Reshaping a nanobody against a CRM domain protein

The starting design is a 126-residue nanobody that sits mainly against one helix of a CRM domain-containing protein from Pseudomonadota. All structures and binding effects here are computed, not measured.

Target: MPLSKKQIKFLRAKCHDLKAVIMLGQKGLTEEVLNELEIALTHHELVKIKLSVDDRDERKKMIVKICEKSQSKEVQSIGKTLSVYRVNPDKAIIEIPKG

Starting nanobody: QVQLQESGGGLVQAGGSLRLSCAASGNLDDFIIMGWYRQAPGKERELVASIIGERRLLYADSVKGRFTISRDNAKNTVYLQMNSLKPEDTAVYYCAALLKSLIPPSWQLLRSSYYWGQGTQVTVSS

Predicted structure:
């Protein structure tokens, strides 16, 4: 289910306190980076990723790839920083609003 | 303070199977991740498979469909079932784990904070 506008607005407010946690290096979304992202999403649900991709079109493609591979939802993309969200159904931490 | 002990390695012909075990000193519920890495001669250590949290599984593309990671909480042990083995799977296999208590509030890459086993050799002959 896609995030509603209300849910995105709520999550974007929480992004204010996040620090860049995952760094995508020159090799992009490697299996080791994806493993790190899985840990971060499982533990925090809302994660900030710094994208070391200078080309805007390549960066947009990388954002799509990240969300597809991690089964997460884009919350915010500002410059080279992407925030994504994925609920942990076993231990939900963030109480997102309904609908 | 955490000790990981691998077992189950050995020599096997291509197409064969092996089951690796990793016994942990402590409760598996204390780890956010447990998994397997491997290192072939002259290559960097690479991720093979991991269990993240309660149910997230991640496999390297090179082993999908052939390897299965699982856990037995009663025995504090993680397993790697390796089927349809290829000579390219020849490597030292390392068990790895990261404690939940070592995850900082501000997430950072903490590979140096992983606990590692001593490794077990897997050799796949043609």
């Amino acid at each position: 289910m896609p995030l509603s506008k209300k849910q995105i607005k709520f999550l974007r407010a929480k992004c204010h306190d996040l620090k860049a946690v995952i760094m995508l290096g020159q090799k992009g979304l490697t299996e080791e980076v994806l493993n790190e992202l899985e840990i971060a999403l499982t533990h925090h649900e809302l994660v900030k990723i710094k994208l070391s991709v200078d080309d805007r079109d390549e960066r947009k493609k990388m954002i799509v790839k990240i969300c597809e591979k991690s089964q997460s939802k884009e919350v915010q993309s500002i410059g080279k920083t992407l925030s994504v969200y994925r609920v942990n159904p076993d231990k939900a931490i963030i109480e997102i609003p309904k609908g | 303070q955490v000790q990981l002990q691998e077992s189950g390695g050995g020599l096997v012909q291509a197409g064969g199977s092996l089951r690796l075990s990793c016994a942990a000193s402590g409760n598996l519920d204390d780890f956010i991740i447990m998994g397997w890495y491997r290192q072939a001669p002259g290559k960097e250590r690479e991720l093979v498979a991991s269990i993240i949290g309660e149910r997230r599984l991640l496999y390297a593309d090179s082993v999908k469909g052939r390897f299965t990671i699982s856990r037995d909480n009663a025995k504090n042990t993680v397993y790697l079932q390796m089927n349809s083995l290829k000579p390219e799977d020849t490597a030292v296999y390392y068990c790895a784990a990261l404690l939940k208590s070592l995850i900082p509030p501000s997430w950072q890459l903490l590979r140096s904070s992983y606990y590692w086993g001593q490794g077990t050799q897997v050799t796949v002959s043609s």

Numbering runs sequentially along each chain. The binder's CDR1 and CDR2 loops cover target helix residues L34, N35, E38, I39 and T42, while CDR3 reaches target E32, H43 and V21. Each candidate makes substitutions in the best binder so far, called the parent.

In the binder, R55 forms a salt bridge with target D90, R111 forms one with target E32, and W107 lies across target V21, I22, E36, I39 and A40. Does R55H/W107L/R111Y bind more tightly than the parent? No, predicted binding is far weaker, with no reliable pose. Losing both arginine charges may matter, but the three effects cannot be separated.

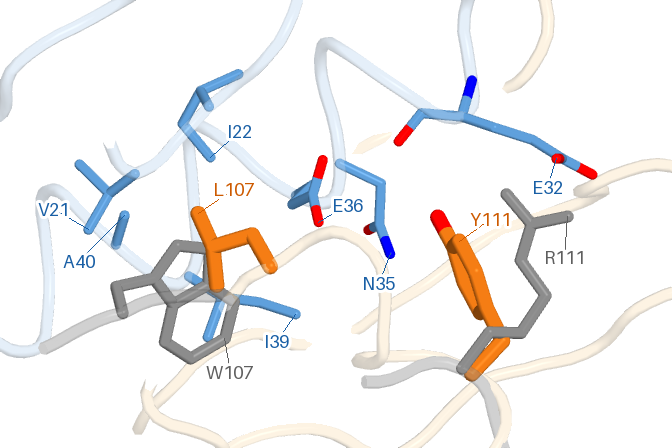
W107L/R111Y is laid onto the parent's pose near target V21, E32 and I39, with old side chains gray, new ones orange and target residues blue. These views use one predicted model apiece and draw its polar contacts as dashes; some don't hold up in repeat predictions, and the text doesn't count them.

I103 in CDR3 rests against target H43. Would I103L bind less well? Yes, it is predicted to. Leucine still meets H43, so the contacts offer no explanation, though branching close to the backbone may suit this spot better.

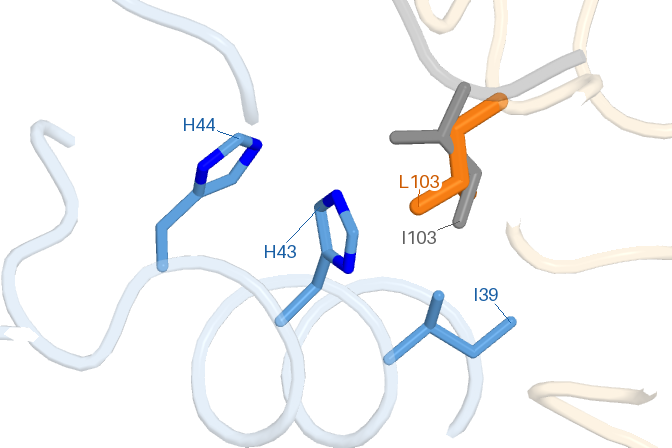
I103L is shown beside target I39, H43 and H44.

Y114 in CDR3 only grazes target N35 and I39. How does Y114H compare with the parent? Its predicted affinity falls far short, and its placement is uncertain. The smaller, more polar ring may support the loop or the interface edge less well.

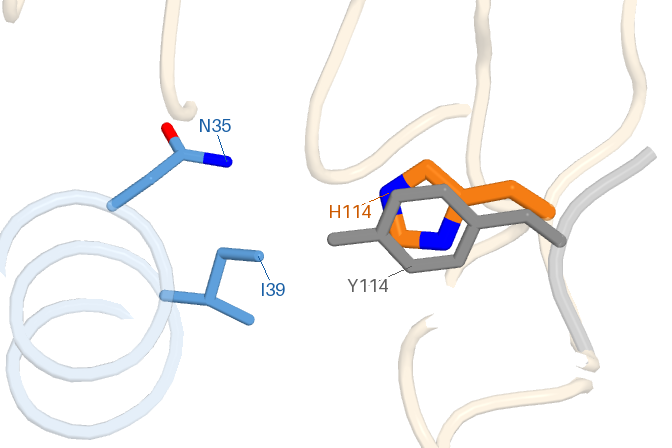
Y114H is shown beside target N35 and I39.

S106 in CDR3 has no lasting contact with the target. Would S106M hurt the binder's grip? Yes, modelled binding weakens greatly, and no dependable pose emerges. No lost contact explains this, but the longer, oily side chain might disturb the loop.

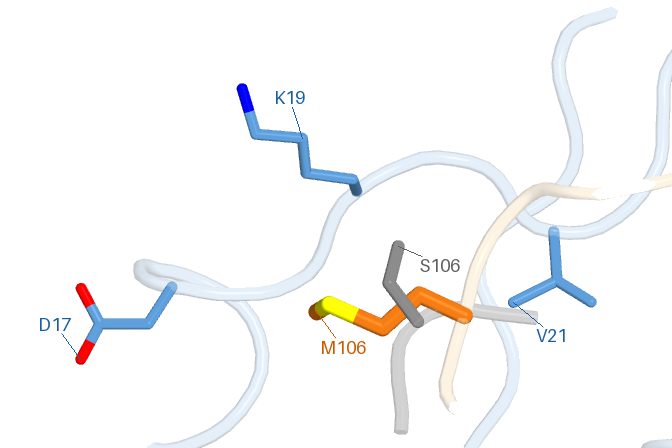
S106M is shown near target D17, K19 and V21.

W107 spans the target patch of V21, I22, E36, I39 and A40. Is W107M predicted to be an improvement? Yes, and it becomes the parent. M107 keeps V21, I22 and E36 and adds a backbone-to-backbone hydrogen bond with V21, while binder L110 now meets target I39. Removing the bulky indole may let CDR3 settle more comfortably.

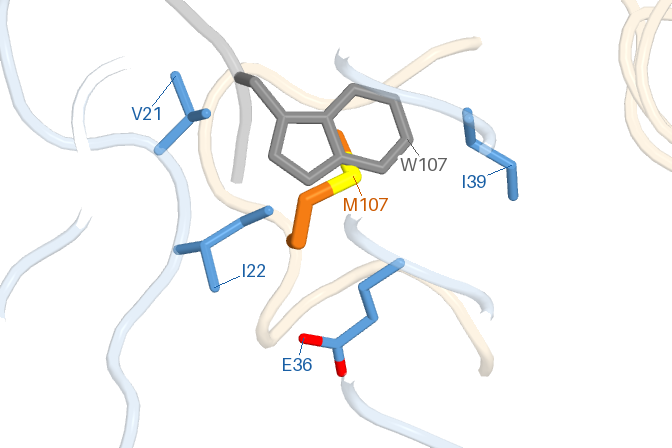
W107M is shown near target V21, I22, E36 and I39, with the old binder laid onto the new pose.

E54 in CDR2 lies against target D90, I103 meets target H43, and S106 now brushes target V21. True or false: E54K/I103V/S106N makes a weaker binder? False, predicted binding strengthens, and all three substitutions carry forward. Each position keeps its partner, and binder I32 gains target H43, although binder Y37 loses a hydrogen bond to target E32. A positive charge beside acidic D90 plausibly helps, but no candidate isolates it.

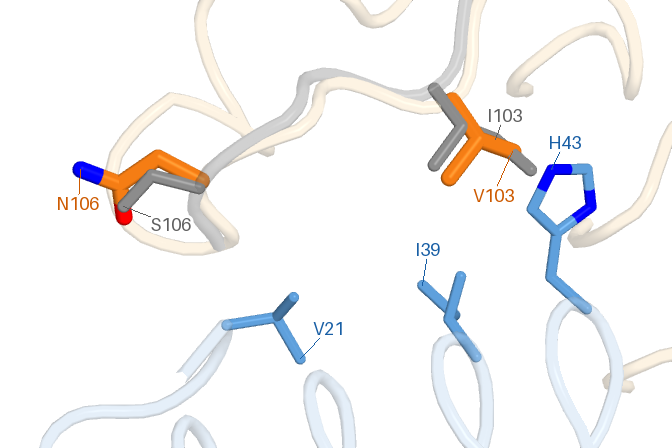
I103V/S106N is shown beside target V21, I39 and H43.

M107 now touches target V21, I22, E36 and A40. Does M107F bind more tightly? No, predicted binding is essentially unchanged, so methionine stays. Phenylalanine trades I22 for target I39, and binder Y37 regains its bond to target E32. The backbone bond to V21 survives, and the packing changes seem to balance.

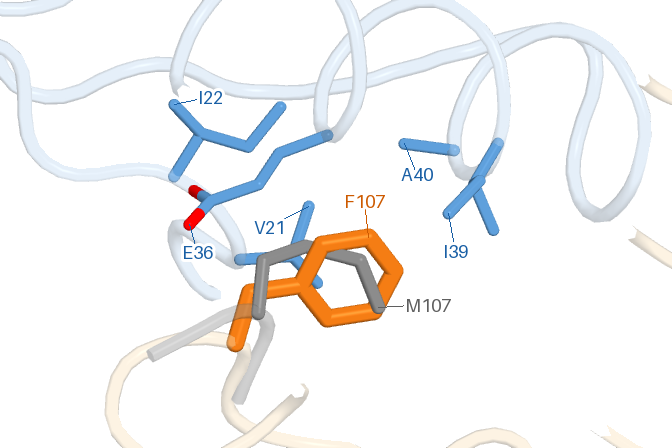
M107F is shown among target V21, I22, E36, I39 and A40.

L58 in CDR2 sits on target L34 and N35. Would L58F bind less well? Yes, far less well in the prediction. The ring meets target E31 and L34 but leaves N35, and binder Y114 loses a hydrogen bond to that asparagine. A rigid ring may fit this part of the helix poorly.

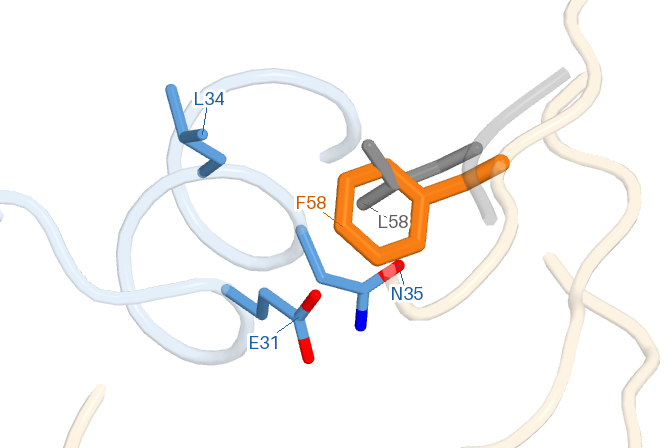
L58F is shown beside target E31, L34 and N35.

V103 leans on target H43. How does V103A compare with the parent? It falls far short in computed affinity, with no trustworthy pose. A lone methyl group is probably too small to pack against the histidine.

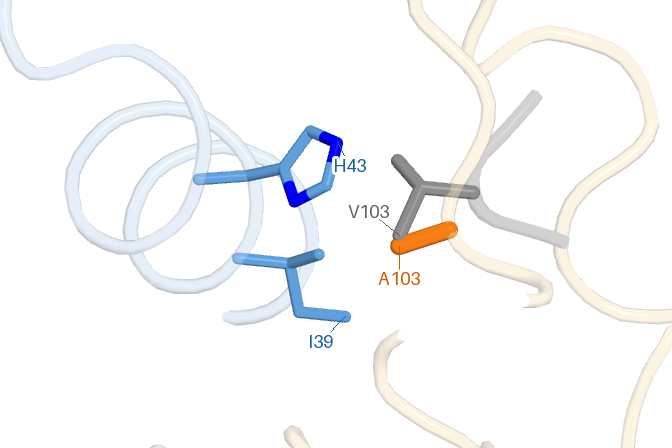
V103A is shown beside target I39 and H43.

N106 makes only glancing contact with target V21. Would N106R hurt the grip? No, binding is expected to hold steady, and the parent is kept. Arginine also just skims V21, while binder M107 loses its packing there. The new charge may simply remain in water.

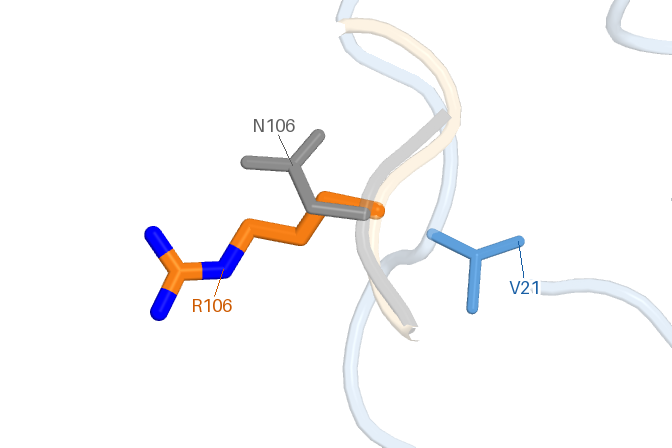
N106R is shown beside target V21.

In CDR3, P104 has no steady partner, M107 holds the patch around target V21, and Q108 grazes target M23. Is P104G/M107F/Q108V predicted to be an improvement? No, it is a large step backward, without a convincing pose. M107F alone is neutral, which points to the other two or the combination. Exchanging rigid proline for flexible glycine could loosen the loop.

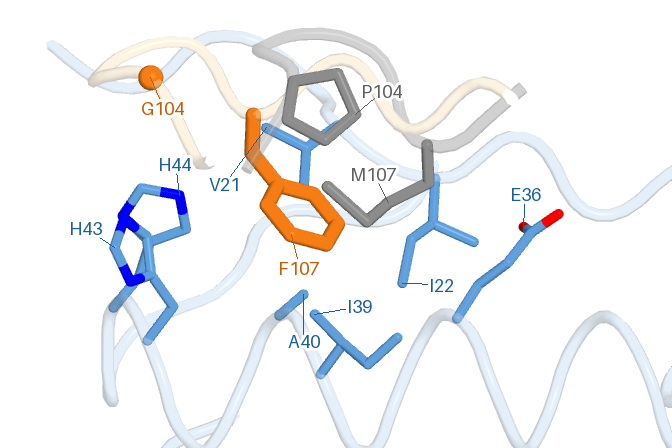
P104G/M107F is laid onto the parent's pose near target V21, I39, H43 and H44.

N106 still sits at the fringe of target V21. True or false: N106W makes a weaker binder? True, predicted binding drops. Tryptophan touches V21 just as lightly, so contacts do not explain the loss. Together with the methionine result, this suggests that large hydrophobic groups suit this position less well than polar ones.

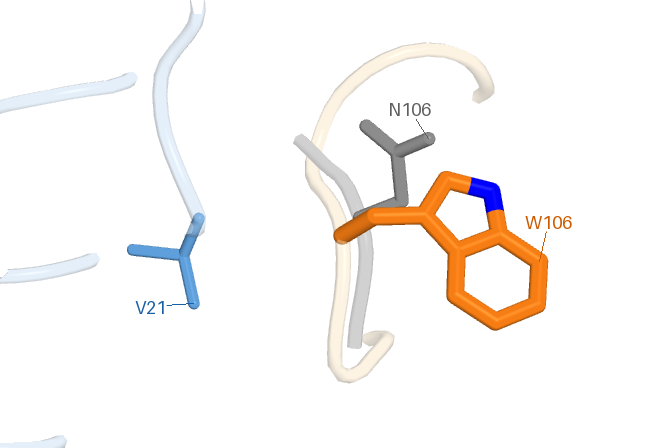
N106W is shown beside target V21.

M107 bonds to the backbone of target V21 and also meets target I22, E36 and A40. Does M107S bind more tightly? No, modelled binding is about the same, and methionine stays. Serine only brushes V21, and binder L110 loses target E36. However, binder L98 gains target I39, and binder P104 makes a backbone hydrogen bond to target H44. The loop appears to compensate by shifting its contacts.

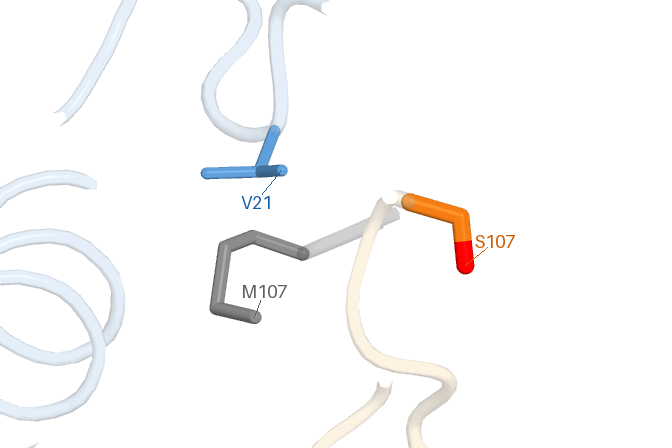
M107S is shown near target V21, with the old binder laid onto the new pose.

I52 in CDR2 covers target E38, I39 and T42, L58 covers target L34 and N35, and P105 in CDR3 skims target V21. Would I52M/L58I/P105A bind less well? Yes, predicted binding is far weaker. Those contacts all persist, and new ones appear, including I58 with target E38, although binder K54 leaves target D90. The contacts do not readily explain so large a drop; altered side-chain shape or a looser loop might.

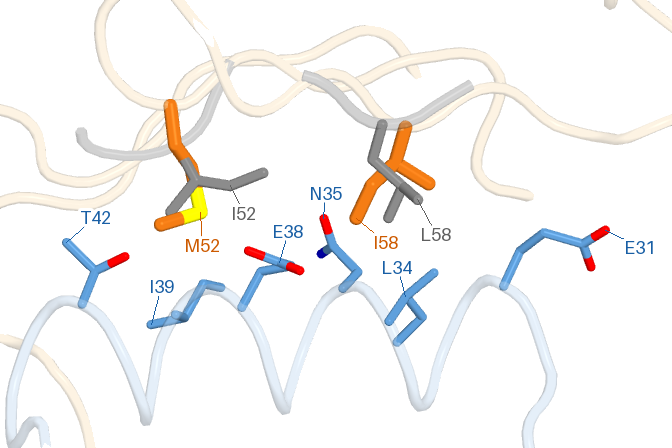
I52M/L58I is shown along target L34, N35, E38, I39 and T42.

I32 in CDR1 touches target I39, T42 and H43. In CDR2, G53 grazes target T42, while R56 forms a salt bridge with target E38, hydrogen-bonds to target Q71 and lies against target R86. Would I32L/G53L/R56E hurt the grip? Yes, computed binding weakens sharply, leaving no clear pose. Glutamate could repel E38, and leucine could crowd the glycine's space, but neither is tested alone.

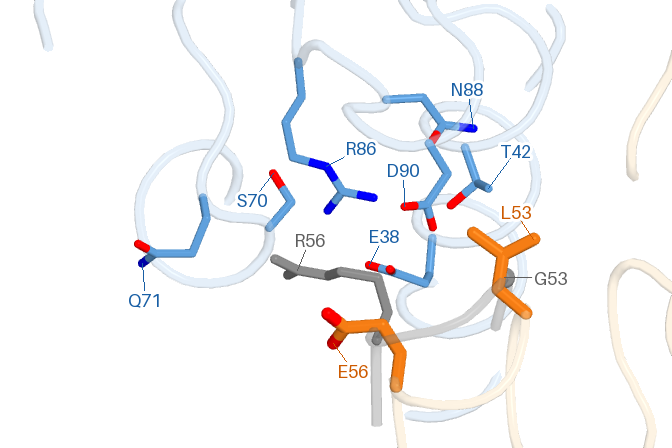
G53L/R56E is shown near target E38, T42, Q71 and R86.

I33 in CDR1 rests on target I39. Is I33F predicted to improve on the parent? Yes, and it is kept. Phenylalanine reaches target N35 as well as I39, binder Y37 packs against and hydrogen-bonds to target E32, and binder L58 adds target E38. The ring probably fills spare room along the helix.

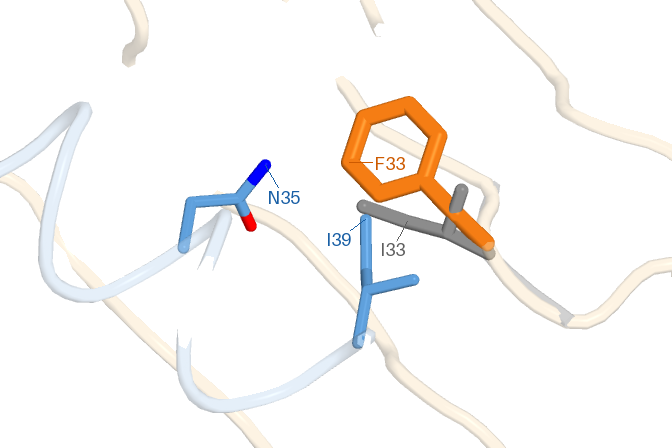
I33F is shown beside target N35 and I39.

The best design overall carries I33F/E54K/I103V/S106N/W107M. It is predicted to bind far better than the start, with a confidently modelled interface.

Final nanobody: QVQLQESGGGLVQAGGSLRLSCAASGNLDDFIFMGWYRQAPGKERELVASIIGKRRLLYADSVKGRFTISRDNAKNTVYLQMNSLKPEDTAVYYCAALLKSLVPPNMQLLRSSYYWGQGTQVTVSS

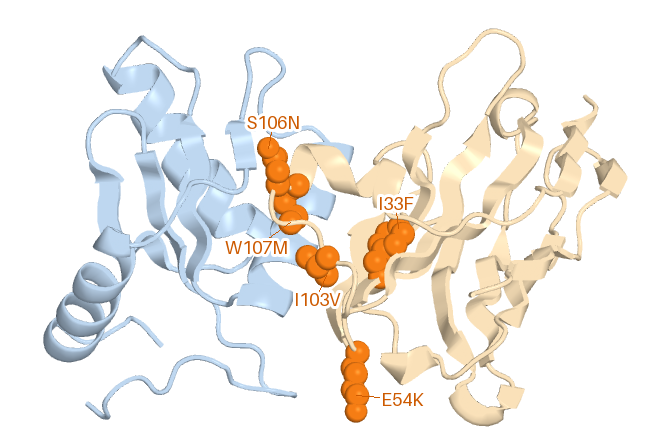
The final complex shows the target in pale blue and the binder in pale orange, with substituted side chains as orange spheres.

The predictions favor a closely fitted hydrophobic surface over the target helix, built from binder I32, F33, I52, L58 and L110 and centered on target I39. An aromatic ring suits binder position 33, while 58 does best with leucine. Against target H43, position 103 favors valine or isoleucine over leucine and especially alanine. Near target V21, position 107 prefers methionine to tryptophan, with phenylalanine and serine doing about as well as methionine.

Around that core, the favored design keeps hydrogen bonds from binder S50 and Y114 to target N35 and from binder Y37 to target E32. It also faces target D90 and E38 with the positive side chains of K54, R55 and R56. The predictions argue against histidine at binder position 114 and large hydrophobic groups at 106. They also suggest keeping the interface arginines and CDR3 prolines, although that evidence comes only from combined substitutions.